How does a binder grip a surface where greasy leucine, valine and isoleucine side chains lie among charged and polar ones? That is the problem posed by this site on the flagellar protein FliT from Paraburkholderia, formed by two helical stretches and the loop between them. The binder is a nanobody of 121 residues.

Target sequence: MDQNQLLERVVGLTQMIEEAAAISDWPRVARLMERRTPLLESLTLPTSPAALQALRRVQASIEGLRSRAITSRAELETEYSTAVRGVQAANAYTRVGML

Starting binder: DVQLVESGGGLVQPGGSLRLSCAASGFVEDILMMGWFRQAPGKEREFIGSILLFLGLKFYAVSEKGRFTISRDNSKNTLYLQMNSLRPEDTAVYYCAAIDQSEDTPIFRYWGQGTLVTVSS

A model of the two together, with the target as the first chain:
């Protein structure tokens, strides 16, 4: 798969993640993040403005998801917080594990 | 706005290992990506590898074939290059470089002064 196709897939998955988060479907967010991670890991060094923009789009999405997760946890006090936090930690560990 | 200082260069025997460090200072929150380059005498500057800081994604030049590893100490704004199984052709000045989050094109704008690595018997 060429780099432009990978970037298009990454942006598409990012949009789906945001749509799932908007309706608080956190299990779907987690599954979509798991699908996106290997595509991110297959990227080569960005050499175009479009590639750089796509990566910044992903960064902004993750920052926005963090805010939504914090707000959702505060609203759903006891039973929800552990599942959401566990999914986000697992996804972060998977990315860091390639370092 | 961002300053990069490399260290850890020196003389090493073939087959040996060396770890280079790059300390970033100044407006380090504005760094999108950090990377390593090298330039041997009479040759063009060559990309080695880089890391996208926020996501932790690593990009390596195909020619490195797993001998070189990039890592980062998040608490110290320091990028590392671990070099193993060194060969005389790895002799070069090694540069740390960074891409600013404000750049519209993927240009490594910030550069250190370099650290010399010599691989010789």
């Amino acid at each position: 798969m060429d780099q432009n196709q990978l970037l298009e897939r990454v942006v598409g998955l990012t949009q789906m993640i945001e749509e799932a988060a908007a309706i608080s479907d956190w299990p779907r967010v987690a599954r979509l993040m798991e699908r996106r991670t290997p595509l991110l890991e297959s990227l080569t060094l960005p050499t175009s403005p479009a590639a750089l923009q796509a990566l910044r789009r992903v960064q902004a999405s993750i920052e926005g998801l963090r805010s939504r997760a914090i707000t959702s946890r505060a609203e759903l006090e006891t039973e929800y917080s552990t599942a959401v936090r566990g999914v986000q930690a697992a996804n972060a560990y998977t990315r860091v594990g390639m370092l | 706005d961002v300053q990069l200082v490399e260290s850890g260069g020196g003389l090493v025997q073939p087959g040996g290992s060396l770890r280079l460090s790059c300390a970033a200072s100044g407006f380090v929150e504005d760094i999108l990506m950090m990377g390593w380059f090298r330039q041997a005498p009479g040759k063009e500057r060559e990309f080695i590898g880089s890391i996208l800081l926020f996501l932790g994604l690593k990009f390596y030049a195909v020619s490195e074939k797993g001998r070189f590893t990039i890592s980062r100490d998040n608490s110290k704004n320091t990028l590392y290059l671990q070099m193993n199984s060194l060969r005389p052709e790895d002799t070069a000045v090694y540069y740390c470089a960074a891409i600013d989050q404000s750049e519209d094109t993927p240009i490594f704008r910030y550069w250190g002064q370099g650290t010399l690595v010599t691989v010789s018997s």

Structures and binding outcomes alike are computer predictions, not measurements. Numbering runs sequentially along each chain, without an antibody scheme. Each variant is made from, and compared with, the best design so far, called the baseline.

Binder L57, in CDR2, rests against target L40 and E41. How would binding shift if the binder took on L57Q?

Result: It would likely weaken, so the baseline stays. The variant cannot be placed reliably on the target, but polar glutamine is plausibly a poorer partner for target L40.

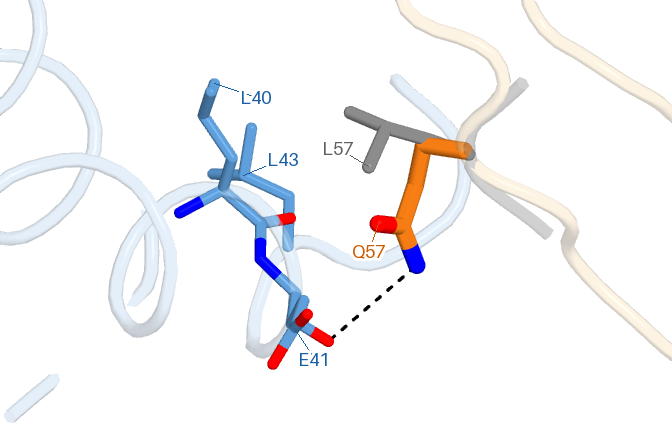
L57Q near target L40, E41 and L43, with the old side chain gray, the new one orange and target residues blue. Only one of the repeated predictions is pictured each time, with dashes for its possible hydrogen bonds; a bond that most other predictions lack is treated as absent in the text.

Binder L32, in CDR1, touches target L52. What would you expect L32I to do to binding strength, if anything?

Result: Probably nothing, and the mutation is not kept. Isoleucine still meets target L52. The pose shifts, binder F54 trades some contacts for others, and binder D100 loses its hydrogen bond to target R56, changes that apparently balance out.

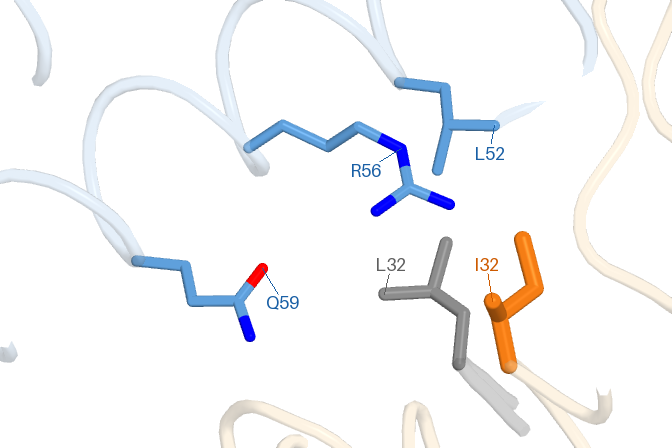
L32I beside target L52, R56 and Q59.

Binder L32 contacts target L52, while the backbone of D100, in CDR3, hydrogen-bonds to target R56. True or false: L32F with D100G makes a weaker binder.

Result: False; predicted binding strengthens, and this becomes the baseline. F32 spans target L52, L55, R56 and Q59, and G100 keeps the backbone bond. The broad ring probably covers the helix better, though the glycine may also contribute.

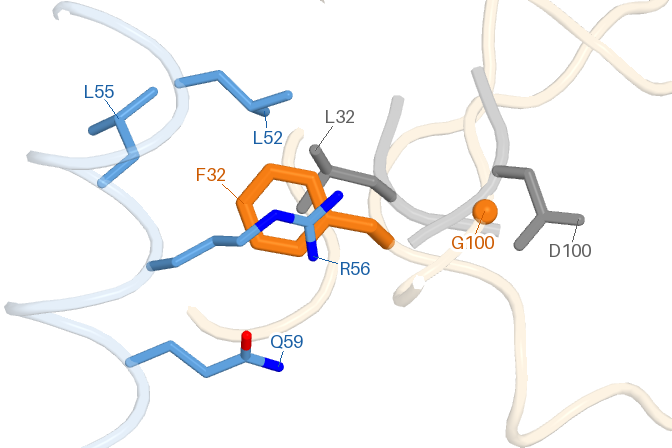
L32F and D100G with target L52, L55, R56 and Q59.

Binder F32 lies across target L52, L55, R56 and Q59, and F54, in CDR2, meets target V58, Q59 and I62. Is the variant with F32L and F54I an upgrade or a downgrade?

Result: A predicted downgrade. In a shifted pose, L32 reaches only target L52, while I54 touches target Q59 and E63. Both smaller side chains give up hydrophobic partners, so either could be responsible.

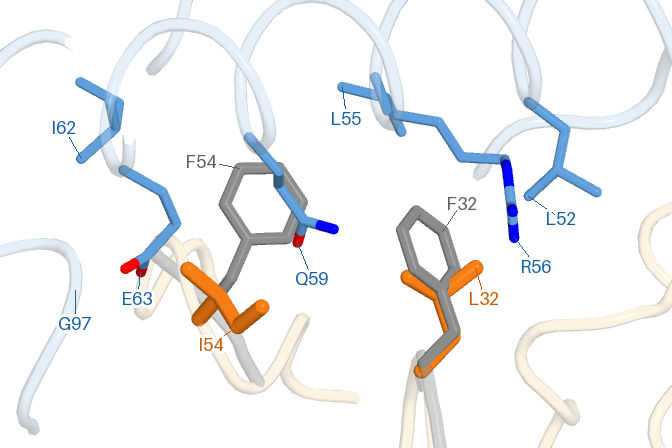
F32L and F54I among target L52, L55, R56, Q59, I62 and E63.

In CDR3, the backbone of E103 bonds to target R56, and P106 nestles against target P46, T47, S48 and P49. If E103W and P106T went in, would the complex be more or less stable?

Result: Less stable, by prediction. The binder shifts, W103 finds no lasting contact, and T106 retains only target P49. Losing proline's fit against the loop may matter, as may the loss of backbone bonds to target R56.

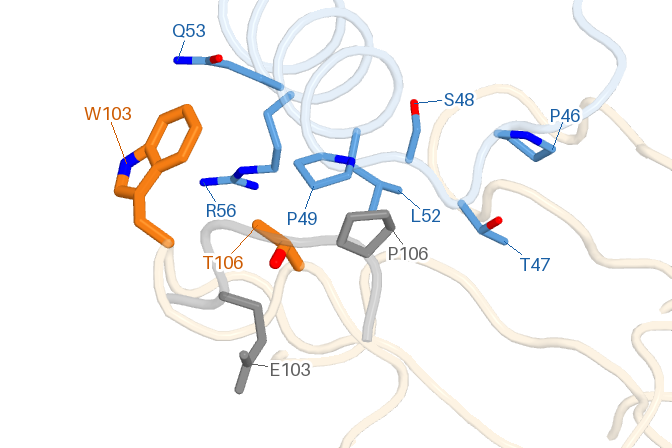
E103W and P106T with target P46 through P49 and R56.

Binder F59, in CDR2, covers target loop residues L43 through P46. How would binding shift with F59K?

Result: It would likely weaken. K59 only grazes target T44, and binder Q101 loses a hydrogen bond to target R56. A flexible, charged chain seems a poor substitute for a flat ring on this largely nonpolar loop.

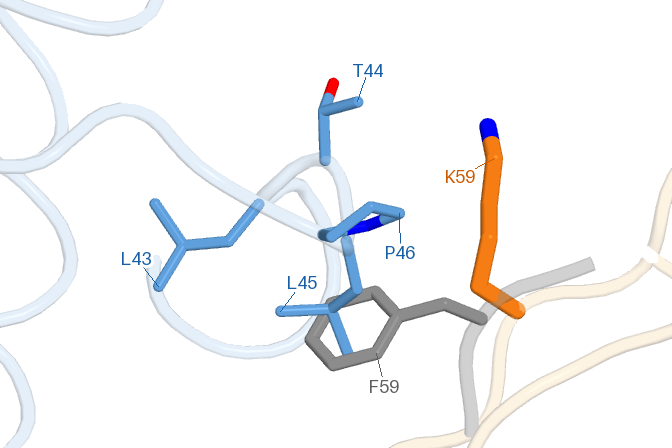
F59K against target L43, T44, L45 and P46.

Binder L55, in CDR2, touches target L40 and I62, and Q101, in CDR3, hydrogen-bonds to target R56 and Q59. What would you expect L55T with Q101R to do to binding?

Result: Probably weaken it greatly. No dependable pose emerges, so contacts cannot explain the drop. Threonine offers less nonpolar surface, and arginine might be repelled by target R56.

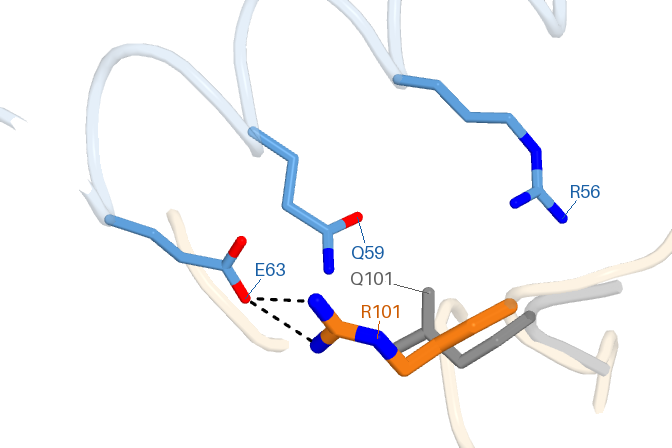
Q101R near target R56, Q59 and E63.

Binder L55 sits against target L40 and I62, and binder F59 against target L43 through P46. True or false: L55F with F59Y weakens binding.

Result: True, according to the prediction. F55 touches target L40, V58 and Q59, but Y59 no longer reaches target L43, and binder L52 loses its contact with target L55. The added bulk at either position may disturb neighboring packing.

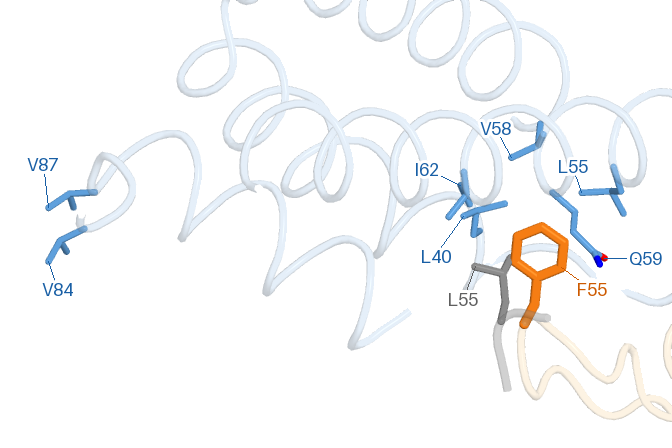
L55F among target L40, L55, V58, Q59 and I62.

Binder F54 leans on target V58, Q59 and I62. Is the F54T variant an upgrade or a downgrade?

Result: A downgrade in computed binding. T54 touches target Q59 and hydrogen-bonds to it, but lets go of V58 and I62. The new bond apparently cannot repay the lost hydrophobic contact.

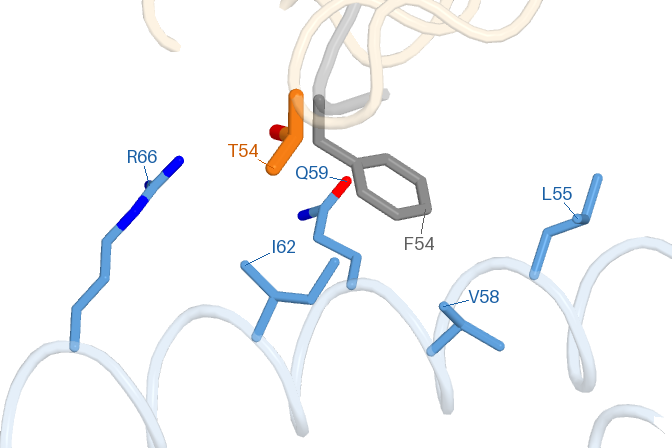
F54T with target V58, Q59, I62 and R66.

Binder F32 spans target L52, L55, R56 and Q59, and the backbone of binder E103 bonds to target R56. With F32L and E103K, would the complex be more or less stable?

Result: Far less stable, by prediction, with no trustworthy pose. Losing the ring probably costs packing, and turning a negative charge positive near target R56 may compound the damage.

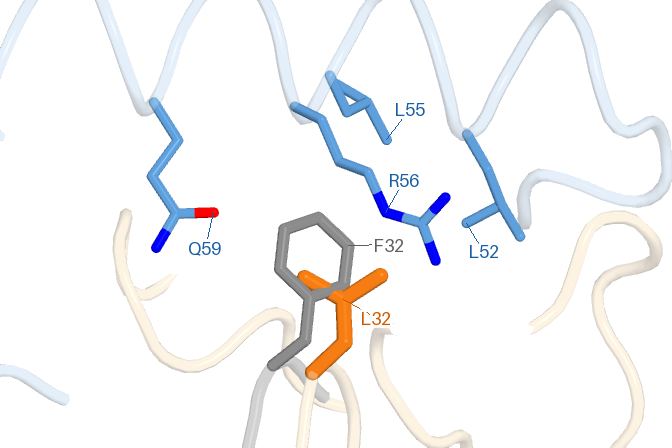
F32L beside target L52, L55, R56 and Q59.

Binder F32 has those same partners, while T105, in CDR3, just brushes target P49 and L52. How would binding shift with F32Q and T105I?

Result: It would likely weaken sharply. The binder's placement becomes uncertain. Putting a polar amide against the target's leucines is the likelier cause, although the two mutations are not separated.

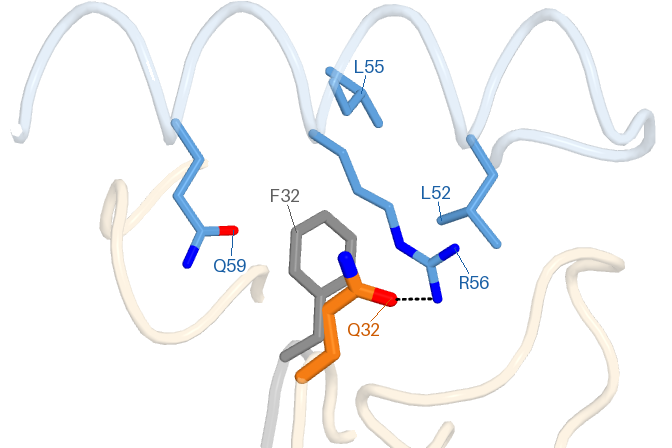
F32Q beside target L52, L55, R56 and Q59.

Binder F54 contacts target V58, Q59 and I62, and binder E103 holds target R56 through its backbone. What would you expect from F54G with E103Q?

Result: Probably weaker binding. Q103 preserves the backbone bond, but G54 scarcely reaches target Q59, and binder Q101 loses its side-chain bonds to target R56 and Q59. Removing the ring may loosen the surrounding interface too.

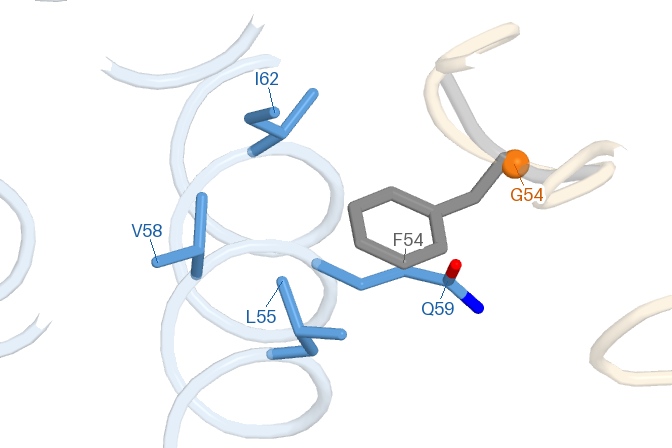
F54G near target L55, V58, Q59 and I62.

Binder I99, in CDR3, makes only glancing contact with target R56. True or false: I99M makes a weaker binder.

Result: False; predicted binding hardly moves, and the baseline stands. The pose shifts, M99 skims target L52, and binder Q101 loses a hydrogen bond to target R56. Neither side chain at position 99 seems to contribute much.

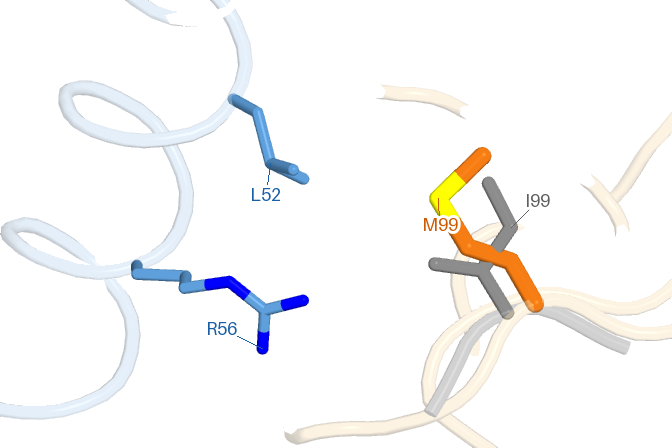
I99M with target L52 and R56.

Binder L52, in CDR2, presses on target L55, and binder T105 lightly touches target P49 and L52. Is the variant with L52I and T105E an upgrade or a downgrade?

Result: A predicted upgrade, and both mutations join the baseline. Each new residue keeps its predecessor's partners. Binder L55 leaves target L40 and I62 and gains Q59, while binder F54 loses target V58. These contacts do not explain the gain or show which mutation supplies it.

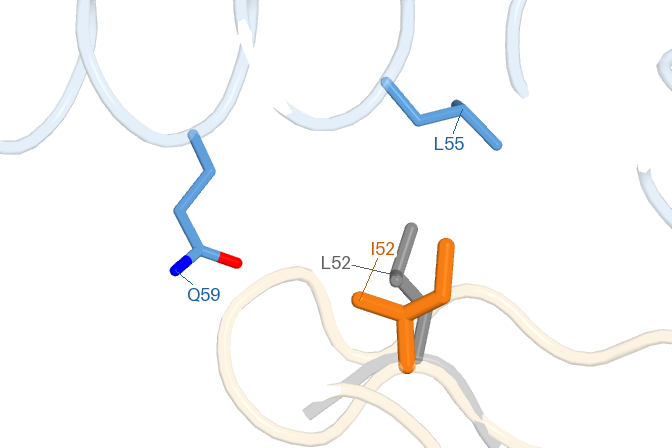
Binder L52I next to target L55 and Q59.

Binder F59 covers target L43 through P46, and binder P106 continues along target P46 through P49. If F59I and P106Y went in, would the complex be more or less stable?

Result: It is expected to be much less stable. The pose shifts, I59 and binder M33 both miss target L45, and Y106 lies off the loop, on target P49 and L52. The grip on the loop appears to slacken at both ends.

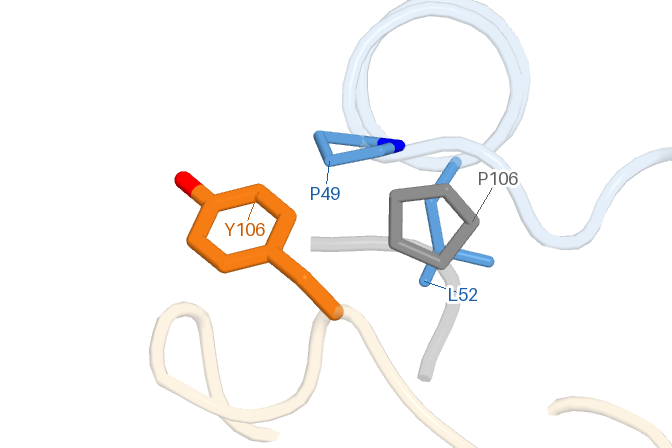
P106Y near target P49 and L52, with the old binder laid onto the new pose.

Binder G56, in CDR2, has no consistent target contact, and the backbone of binder E103 bonds to target R56. How would binding shift with G56L and E103S?

Result: It would likely weaken. L56 finds no steady partner and S103 keeps the bond, but binder L55 loses target Q59 and binder P106 loses target P46. The cause is unclear; glycine's flexibility or glutamate's charge may have been useful.

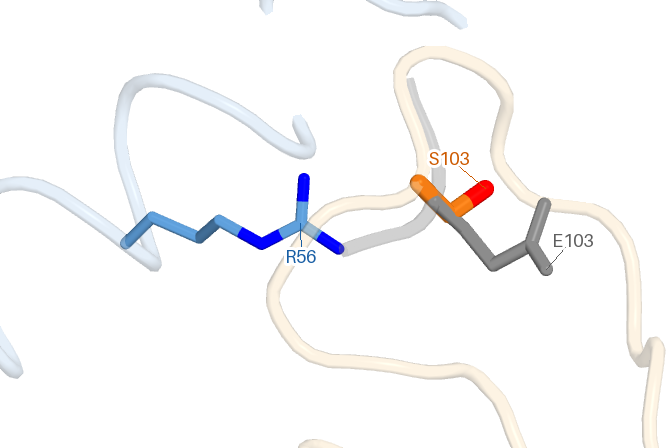
E103S beside target R56.

Binder L55 now rests on target V58 and Q59. What would you expect L55Y to do to binding strength, if anything?

Result: Probably strengthen it, and this variant becomes the baseline. Y55 keeps both partners, adds target I62, and hydrogen-bonds to the backbone of target L55. Tyrosine seems to suit this spot by combining ring packing with a hydroxyl. The earlier phenylalanine lacks that hydroxyl, but it came with F59Y on another baseline, so the comparison is loose.

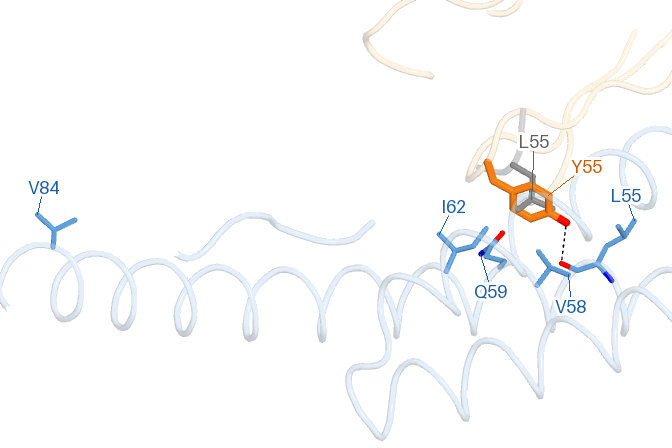
Binder L55Y among target L55, V58, Q59 and I62.

Binder F32 covers target L52, L55, R56 and Q59, while binder Y55 bonds to the target backbone and touches V58, Q59 and I62. True or false: F32S with Y55E weakens binding.

Result: True; predicted binding falls steeply, and the baseline stays. No reliable pose is found. Small, polar serine and charged glutamate presumably cannot cover the hydrophobic helix face as the rings do.

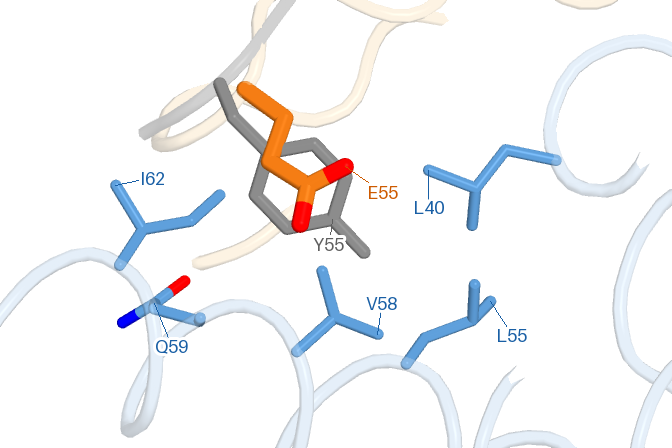
Y55E near target L40, L55, V58, Q59 and I62, with the variant laid onto the earlier design's pose.

The best design overall carries L32F, L52I, L55Y, D100G and T105E. Its predicted binding is far better than that of the starting binder, and its interface is modelled with confidence.

Final binder: DVQLVESGGGLVQPGGSLRLSCAASGFVEDIFMMGWFRQAPGKEREFIGSIILFYGLKFYAVSEKGRFTISRDNSKNTLYLQMNSLRPEDTAVYYCAAIGQSEDEPIFRYWGQGTLVTVSS

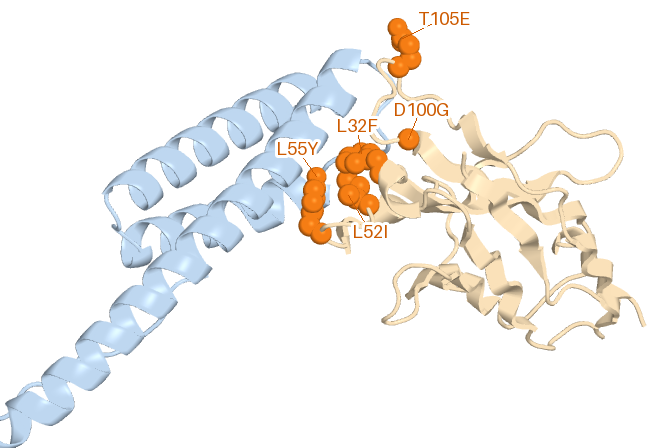
The whole final complex, with the target pale blue, the binder pale orange and side chains that differ from the start as orange spheres.

The predictions favor aromatic side chains along the target helix from L52 to R66: phenylalanine at binder positions 32 and 54, and at 55 a tyrosine that also bonds to the target backbone. Aliphatic residues flank them, with binder I52 on target L55 and binder L57 on target L40 and E41. On the target loop, the favored pair is binder F59 and P106, supported by binder M33, F47 and F108 around target L45.

Target R56 is held by the backbone of binder G100, Q101 and E103, with Q101 also bonding to target Q59. Keeping glutamine at 101 and glutamate at 103 looks safest, though neither is changed alone. Binder positions 99 and 105 touch only lightly and accept methionine and glutamate, respectively.

The predictions argue most directly against trading the hydrophobic residues at binder 54, 57 and 59 for polar or charged ones. Paired mutations also caution against removing the rings at 32 and 55, replacing P106, or placing positive charge near target R56.